The surface this binder covers runs across the target's beta strands and out to a short helix and loop near the end of the chain, mixing acidic, basic and hydrophobic side chains. The target is a beta-lactamase-inhibitor-like PepSY-like domain-containing protein from Phaeodactylibacter sp., or possibly one domain of it.

Target sequence: MRIMAPLMLLLLSFSAKANDRIPERVKTAFEQRFPDVHELDVHWETRKDAIVATFSEGGGLKKAFFAEDGEWLETRVRLYPGQLPRPVLHHMERSHSNSDITFLAKVLHPGGFLYRIESETFEEVVIDLVDRHGALLETSRIPFTEGLELY

The starting minibinder has 68 residues: MTPEERFKRRLRDAYRRLRRLHHQGFPLGPEVKEELEAIKEAGVPATDALARFEARLDELEAEAARRR

Predicted structure:
Amino acid sequence: MRIMAPLMLLLLSFSAKANDRIPERVKTAFEQRFPDVHELDVHWETRKDAIVATFSEGGGLKKAFFAEDGEWLETRVRLYPGQLPRPVLHHMERSHSNSDITFLAKVLHPGGFLYRIESETFEEVVIDLVDRHGALLETSRIPFTEGLELY
Amino acid sequence: MTPEERFKRRLRDAYRRLRRLHHQGFPLGPEVKEELEAIKEAGVPATDALARFEARLDELEAEAARRR
């Protein structure tokens, strides 16, 4: 009956790594960009290529992505289908007949914006990036167990 | 269905459930994801750990629903 000790050691190890704080310059960049968001209402996570803040602003769910040096990379603003441009909605209807749409966002970045359409098949997460005119810019297919959303 | 296929399906469903919590903005510590990754790496021998993780998911999902 000693399975708890290995699990506790694993959790303690992960907790020790999770105690690394978000770089001050990233927090400063966030505060400058989103001055009305209370710091206790922000969930931070560190990913391979970005530091991500998840929060609500204006009643909408947002994720802001930063480089370790504080550079703002992008902000994803959660959308619902009624908020999409008609050409983007048409892309969804044509391209996802065999998949379940699970998340929609407007992606703001320094060069402009685009739309992110996340859907699921039986085995995969499918991610389409589409411009405001419904043109497909990029698509990615990732098996669930390779877990893109949590990286 | 083989034990491996059953484990893989349950594992996939656990990943999908975590992803849904993330999409709702529910705060998840890194240790939750890391535990599921460890279960994935261990495979069928971690079947009891997966069952405990699924029970934890039930609790998290109930908590998320109460926060609505």

Structures and outcomes alike are computed, not measured, with binding judged from how the interface of each predicted complex scores. Each design is made from the best so far, the incumbent, and compared with it.

## Design 1: Glu31 to Tyr

Glu31, in the binder's second helix, only grazes the target's Phe14. With tyrosine in its place, the design scores below the starting sequence, which remains the incumbent. The variant has no reliable placement on the target, and so faint an original contact does little to explain the loss.

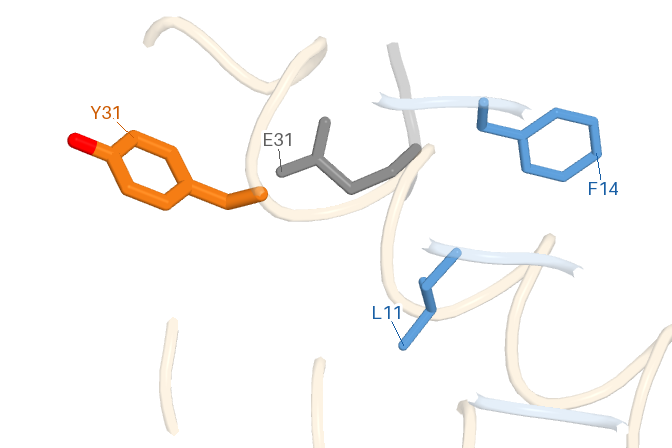
Glu31 to Tyr, overlaid on the earlier pose, with the old side chain in gray, the new one in orange and target residues Leu11 and Phe14 in blue. In every panel, a dashed line is a polar contact in that particular model; a bond that most other predictions lack is treated as absent in the text.

## Design 2: Arg19 to His, Glu37 to Lys

Arg19, in the binder's first helix, forms salt bridges with the target's Glu118 and Glu120 and rests against its Val125. Glu37, in the second helix, has no steady partner.

Computed binding goes down, and the binder's position becomes uncertain. Histidine is shorter than arginine and mostly neutral, so lost salt bridges may contribute, but the charge reversal at 37 could also be responsible.

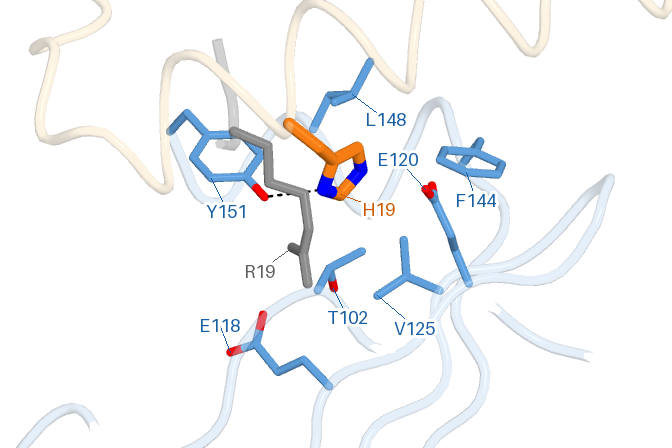
Arg19 to His, with target residues including Glu118, Glu120 and Val125.

## Design 3: Tyr15 to Gln

Tyr15, in the binder's first helix, lies against Phe144 and Thr145 on the target's short helix. With glutamine there, the modelled interface deteriorates and no dependable pose emerges. Glutamine can hydrogen bond but lacks a broad ring, which suggests that this patch favors an aromatic face.

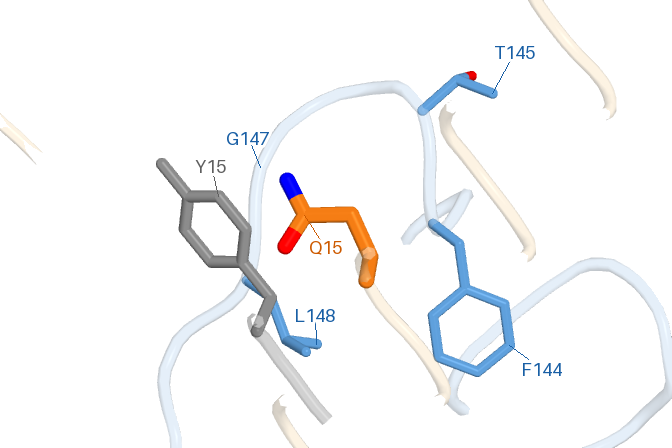
Tyr15 to Gln beside the target's Phe144, Thr145, Gly147 and Leu148.

## Design 4: Leu18 to Pro, Leu28 to His, Glu34 to Asp

Neither Leu18 in the binder's first helix nor Glu34 in its second has a steady target contact. Leu28, in the loop between them, brushes the target's His43.

This design scores below the incumbent and cannot be placed with confidence. Proline disrupts helical hydrogen bonding, and aspartate suits helices less well than glutamate, so the damage may be to the binder's own fold.

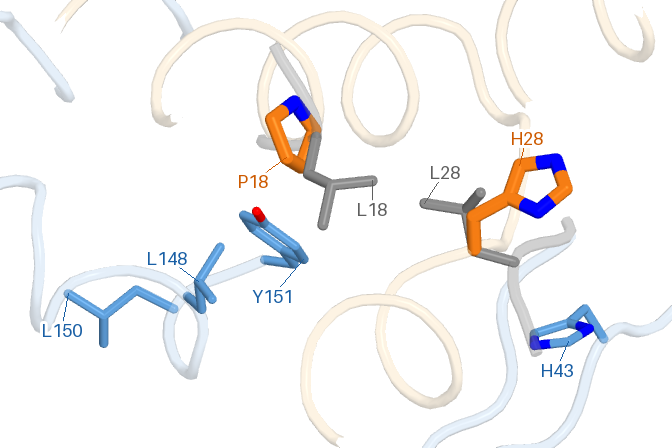
Leu18 to Pro and Leu28 to His, with the target's His43, Leu148, Leu150 and Tyr151.

## Design 5: Arg12 to Tyr, Tyr15 to Asn, Arg19 to His

Arg12, in the binder's first helix, hydrogen bonds to the backbone of the target's Phe122, pairs with its Glu123, and packs against both and Phe144. Along the same face, Tyr15 meets the target's short helix and Arg19 its Glu118 and Glu120.

Computed binding goes down sharply, leaving no trustworthy pose. Changing three contact residues together probably removes too much of the binding face, though their shares cannot be separated.

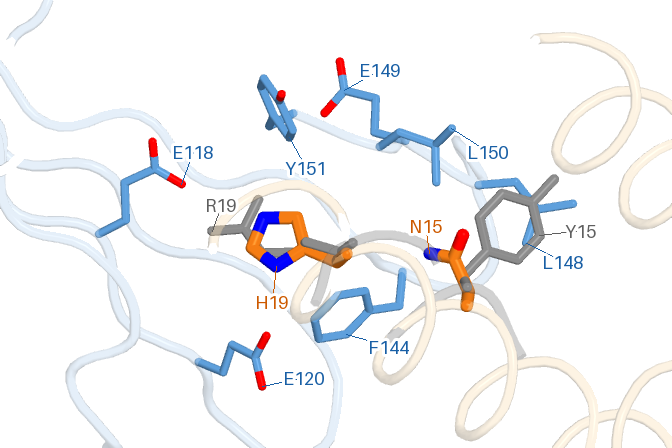
Arg19 to His and Tyr15 to Asn, with target residues including Glu118, Glu120 and Phe144.

## Design 6: Arg19 to Lys, Leu28 to Phe

The binder's Arg19 bridges the target's Glu118 and Glu120, while loop residue Leu28 just reaches the target's His43. The double substitution scores far below the incumbent, with no settled placement.

Keeping a positive charge at 19 is not enough here. Lysine may span two carboxylates less well than arginine's forked tip, or the bulkier phenylalanine may disturb the loop.

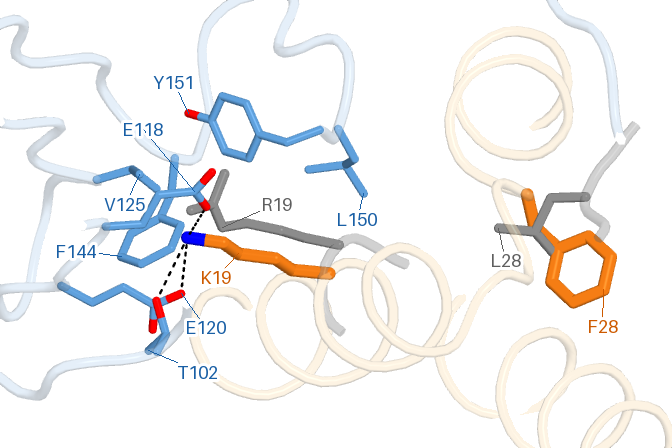
Arg19 to Lys and Leu28 to Phe, with target residues including Glu118, Glu120 and Val125.

## Design 7: Arg20 to His, His22 to Asp, Gln24 to Glu

These positions lie toward the end of the binder's first helix. Arg20 has no steady partner, His22 rests on the target's Leu150, and Gln24 skims the target's Leu61.

The modelled interface improves greatly, and all three substitutions pass into the new incumbent. Asp22 forms salt bridges with the target's Arg47 and Lys63 and touches its Tyr151, while Glu24 pairs with the target's Arg78. His20 has no steady contact. Matching acids to this basic patch likely outweighs two costs: Asp22 sits near the target's like-charged Glu45, and the binder's Arg12 loses its salt bridge to Glu123.

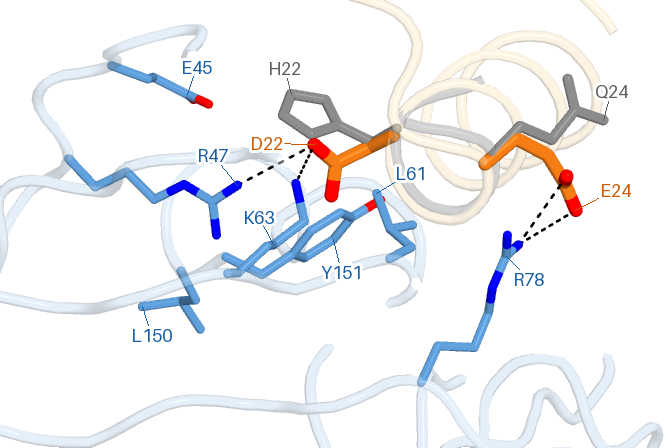
His22 to Asp and Gln24 to Glu, with target residues including Glu45, Arg47, Lys63 and Arg78.

## Design 8: Lys40 to Leu

From the binder's second helix, Lys40 hydrogen bonds to the backbone of the target's Thr145. With leucine, computed binding goes down.

Leu40 makes only glancing contact with the target's Leu148, and the binder shifts. Its Leu11 leaves the target's Thr145, and its Arg19 trades packing against Tyr151 for Glu120. The lysine's hydrogen bond, which leucine's side chain cannot make, probably helps hold the binder in position.

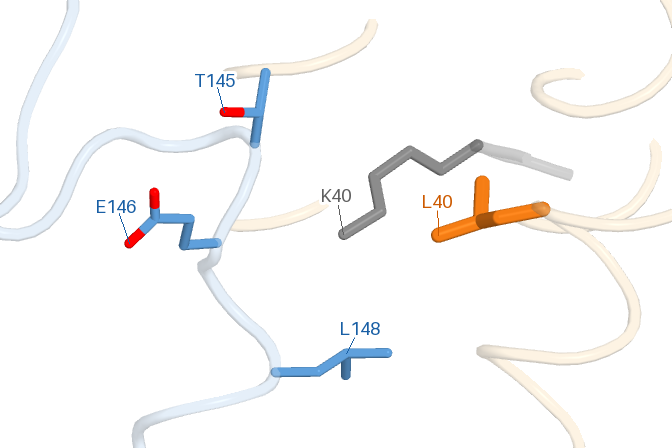
Lys40 to Leu beside the target's Thr145, Glu146 and Leu148.

## Design 9: Arg12 to Glu, Arg19 to Val, Glu37 to Phe

In the incumbent, Arg12 hydrogen bonds to the target backbone at Thr121 and Phe122. Arg19 pairs with the target's Glu120, bonds to its Phe144 backbone and lies against Val125 and Tyr151. The binder's Glu37 scarcely reaches the target's Thr145.

The design scores far below the incumbent and has no reliable pose. Losing both arginines is a plausible cause, especially as Glu12 would bring negative charge near the target's Glu123.

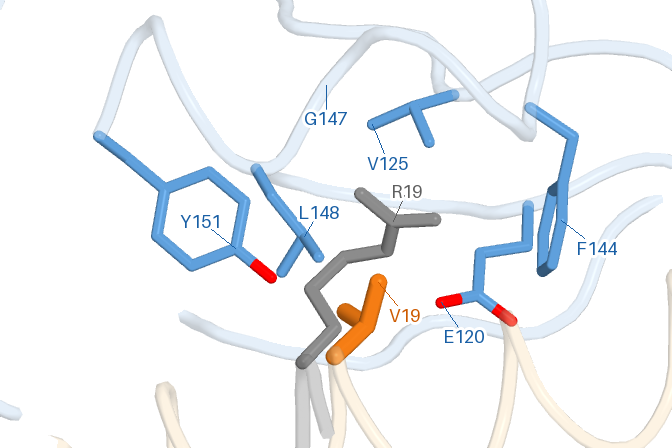
Arg19 to Val, overlaid on the earlier pose, with target residues including Glu120, Val125, Phe144 and Tyr151.

## Design 10: Arg9 to Asn, Gly29 to Leu

Neither Arg9, in the binder's first helix, nor Gly29, in its loop, contacts the target consistently. Computed binding goes up, and both substitutions are carried forward.

Asn9 only brushes the target's Phe122, and Leu29 has no steady partner. The gains appear elsewhere: the binder's Arg12 packs against the target's Glu123, its His20 hydrogen bonds to Glu120, and its Leu28 makes a backbone hydrogen bond with His43. The effect seems indirect, perhaps through a less flexible loop.

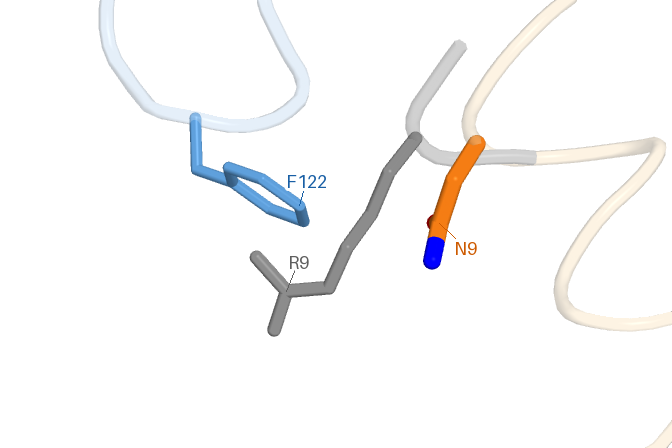
Arg9 to Asn beside the target's Phe122.

## Design 11: Arg19 to His

The binder's Arg19 now hydrogen bonds to the target's Thr102, forms salt bridges with Glu118 and Glu120, and touches Val125. With histidine as the sole change, the design scores above the incumbent and replaces it.

His19 hydrogen bonds to the target's Glu118 and lies against its Tyr151. These contacts do not readily explain why giving up salt bridges helps. The same substitution appears in designs 2 and 5, so either its companions cause those losses or histidine fits only after the intervening changes.

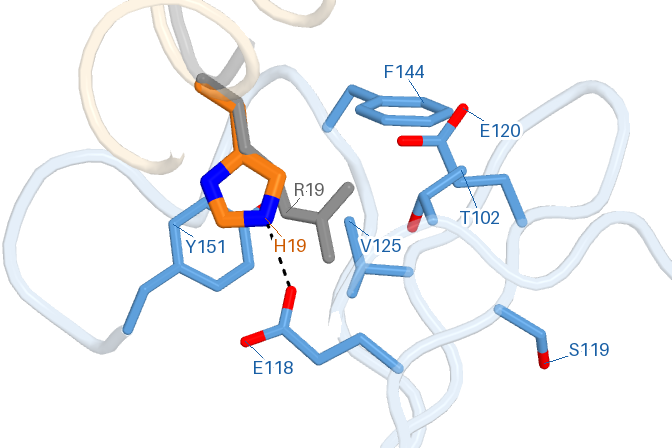
Arg19 to His, with target residues including Thr102, Glu118, Glu120 and Tyr151.

## Design 12: Tyr15 to Ile, Lys40 to Glu

The binder's Tyr15 covers the target's Phe144, Thr145 and Leu148. Its Lys40 bonds to the Thr145 backbone and pairs with the target's Glu146.

The modelled interface deteriorates badly. Ile15 still reaches the target's Phe144, Gly147 and Leu148, and Glu40 touches Leu148, but the pose shifts and the binder's Leu11, Arg12 and Leu18 each lose packing. Likely causes are the missing ring and an acid replacing the partner of Glu146.

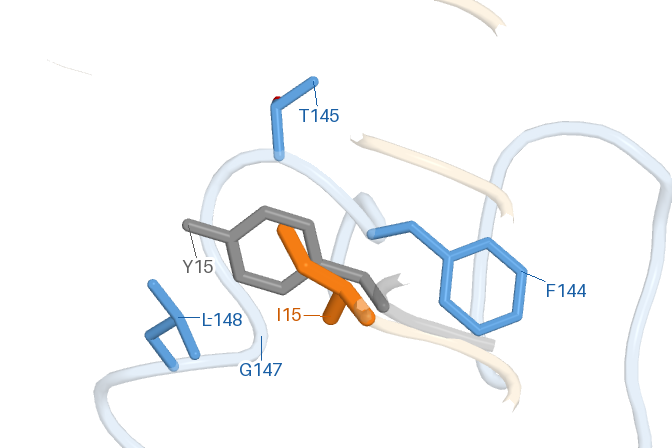
Tyr15 to Ile, with the target's Phe144, Thr145, Gly147 and Leu148.

## Design 13: Leu11 to Lys, Tyr15 to Arg, Leu28 to Arg

The binder's Leu11 and Tyr15 both sit against the target's short helix, and its Leu28 makes a backbone hydrogen bond with the target's His43.

Computed binding goes down steeply, and the prediction settles on no clear pose. Charged side chains at 11 and 15 are probably costly to bury against a largely nonpolar patch, although Arg28 may also contribute.

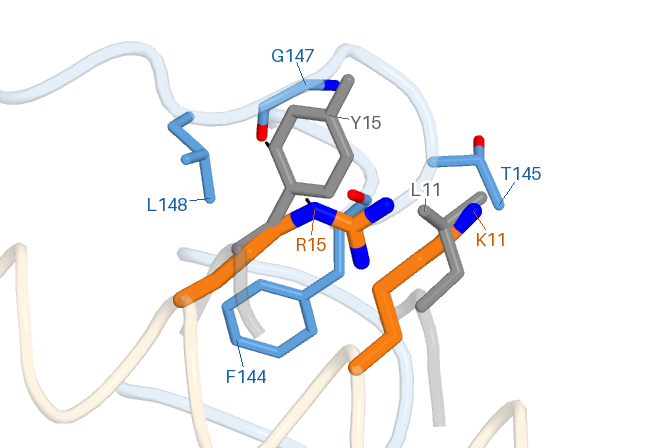
Tyr15 to Arg and Leu11 to Lys, with the target's Phe144, Thr145, Gly147 and Leu148.

## Design 14: Arg12 to Leu, Arg16 to Asn

The binder's Arg12 bonds to the target's Phe122 backbone and lies along Phe122, Glu123 and Phe144. Arg16, one helical turn on, also leans on Phe144.

The pair of substitutions scores far below the incumbent, with the binder's placement unresolved. Leucine's side chain cannot supply the hydrogen bond, and both replacements may be too short to cover Phe144 as the arginines do.

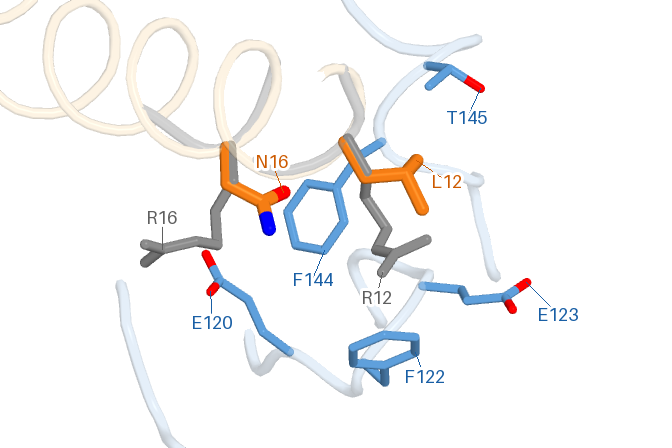
Arg12 to Leu and Arg16 to Asn, overlaid on the earlier pose, with target residues including Phe122, Glu123 and Phe144.

## Design 15: His20 to Arg, His23 to Thr, Glu24 to Arg

The binder's His20 hydrogen bonds to the target's Glu120. Its His23 rests on the target's Thr102 and Phe103, bonds to Glu118 and makes a backbone hydrogen bond with Arg78. Its Glu24 now only grazes the target's Leu61 and Arg78.

The modelled interface deteriorates severely. Arg20 gains salt bridges with the target's Asp100 and Glu120, but Thr23 makes only faint contacts and Arg24 puts positive charge beside Arg78. Lost packing and repulsion probably outweigh the new pairings.

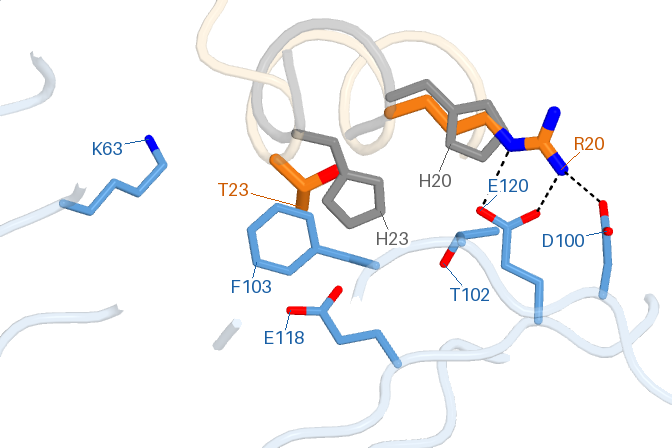
His23 to Thr and His20 to Arg, with target residues including Asp100, Thr102, Phe103 and Glu120.

## Design 16: His23 to Leu

The binder's His23 combines packing against the target's Thr102 and Phe103 with hydrogen bonds to Glu118 and Arg78. With leucine, computed binding is essentially unchanged, and the incumbent stays.

Leu23 keeps the packing without those bonds, while the binder's Asp22 gains a backbone hydrogen bond with the target's Lys63. Filling this space may matter more than polarity.

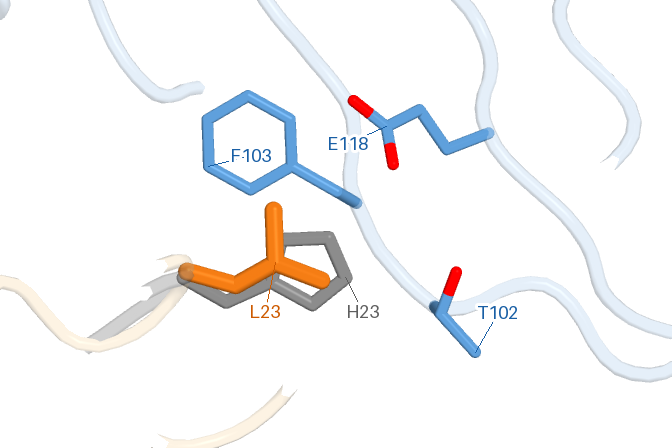
His23 to Leu beside the target's Thr102, Phe103 and Glu118.

## What this target wants from a binder

The best overall is design 11, which scores far above the start and has a confidently predicted interface. It carries Arg9 to Asn, Arg19 to His, Arg20 to His, His22 to Asp, Gln24 to Glu and Gly29 to Leu.

Its sequence is: MTPEERFKNRLRDAYRRLHHLDHEGFPLLPEVKEELEAIKEAGVPATDALARFEARLDELEAEAARRR

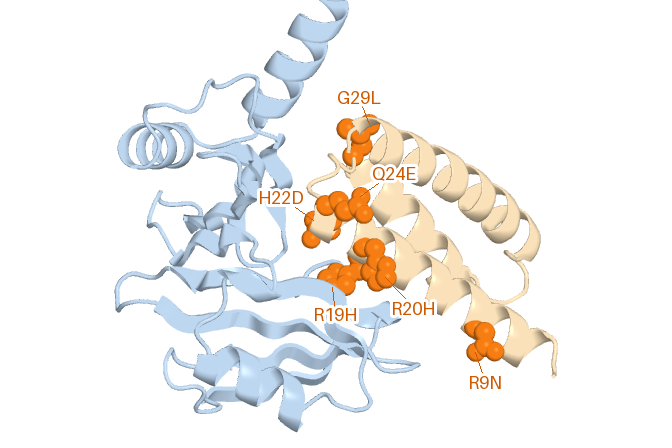
The whole final complex, with the target in pale blue, the binder in pale orange and side chains that differ from the start as orange spheres.

The predictions favor an interface carried mainly by the binder's first helix. Against the target's Phe122, Phe144, Thr145 and Leu148, they favor leucines at 11 and 18, an aromatic ring at 15, and long arginines at 12 and 16. From the second helix, lysine at 40 supplies a hydrogen bond to the target's Thr145 and a countercharge for Glu146. Single substitutions support Tyr15 and Lys40, while evidence for the others comes from combined changes.

Over the strands, the favored binder offers histidines at 19 and 20 to the target's Glu118 and Glu120, and a side chain at 23 large enough to cover Thr102 and Phe103. Acids at 22 and 24 suit the target's Arg47, Lys63 and Arg78, with Asp22 keeping its salt bridges more consistently.

The predictions disfavor losing the ring at 15 or the lysine at 40. Less certainly, they argue against replacing Arg12, burying charge at 11 or 15, placing proline in the first helix, shrinking position 23, or pointing a positive charge at the target's Arg78.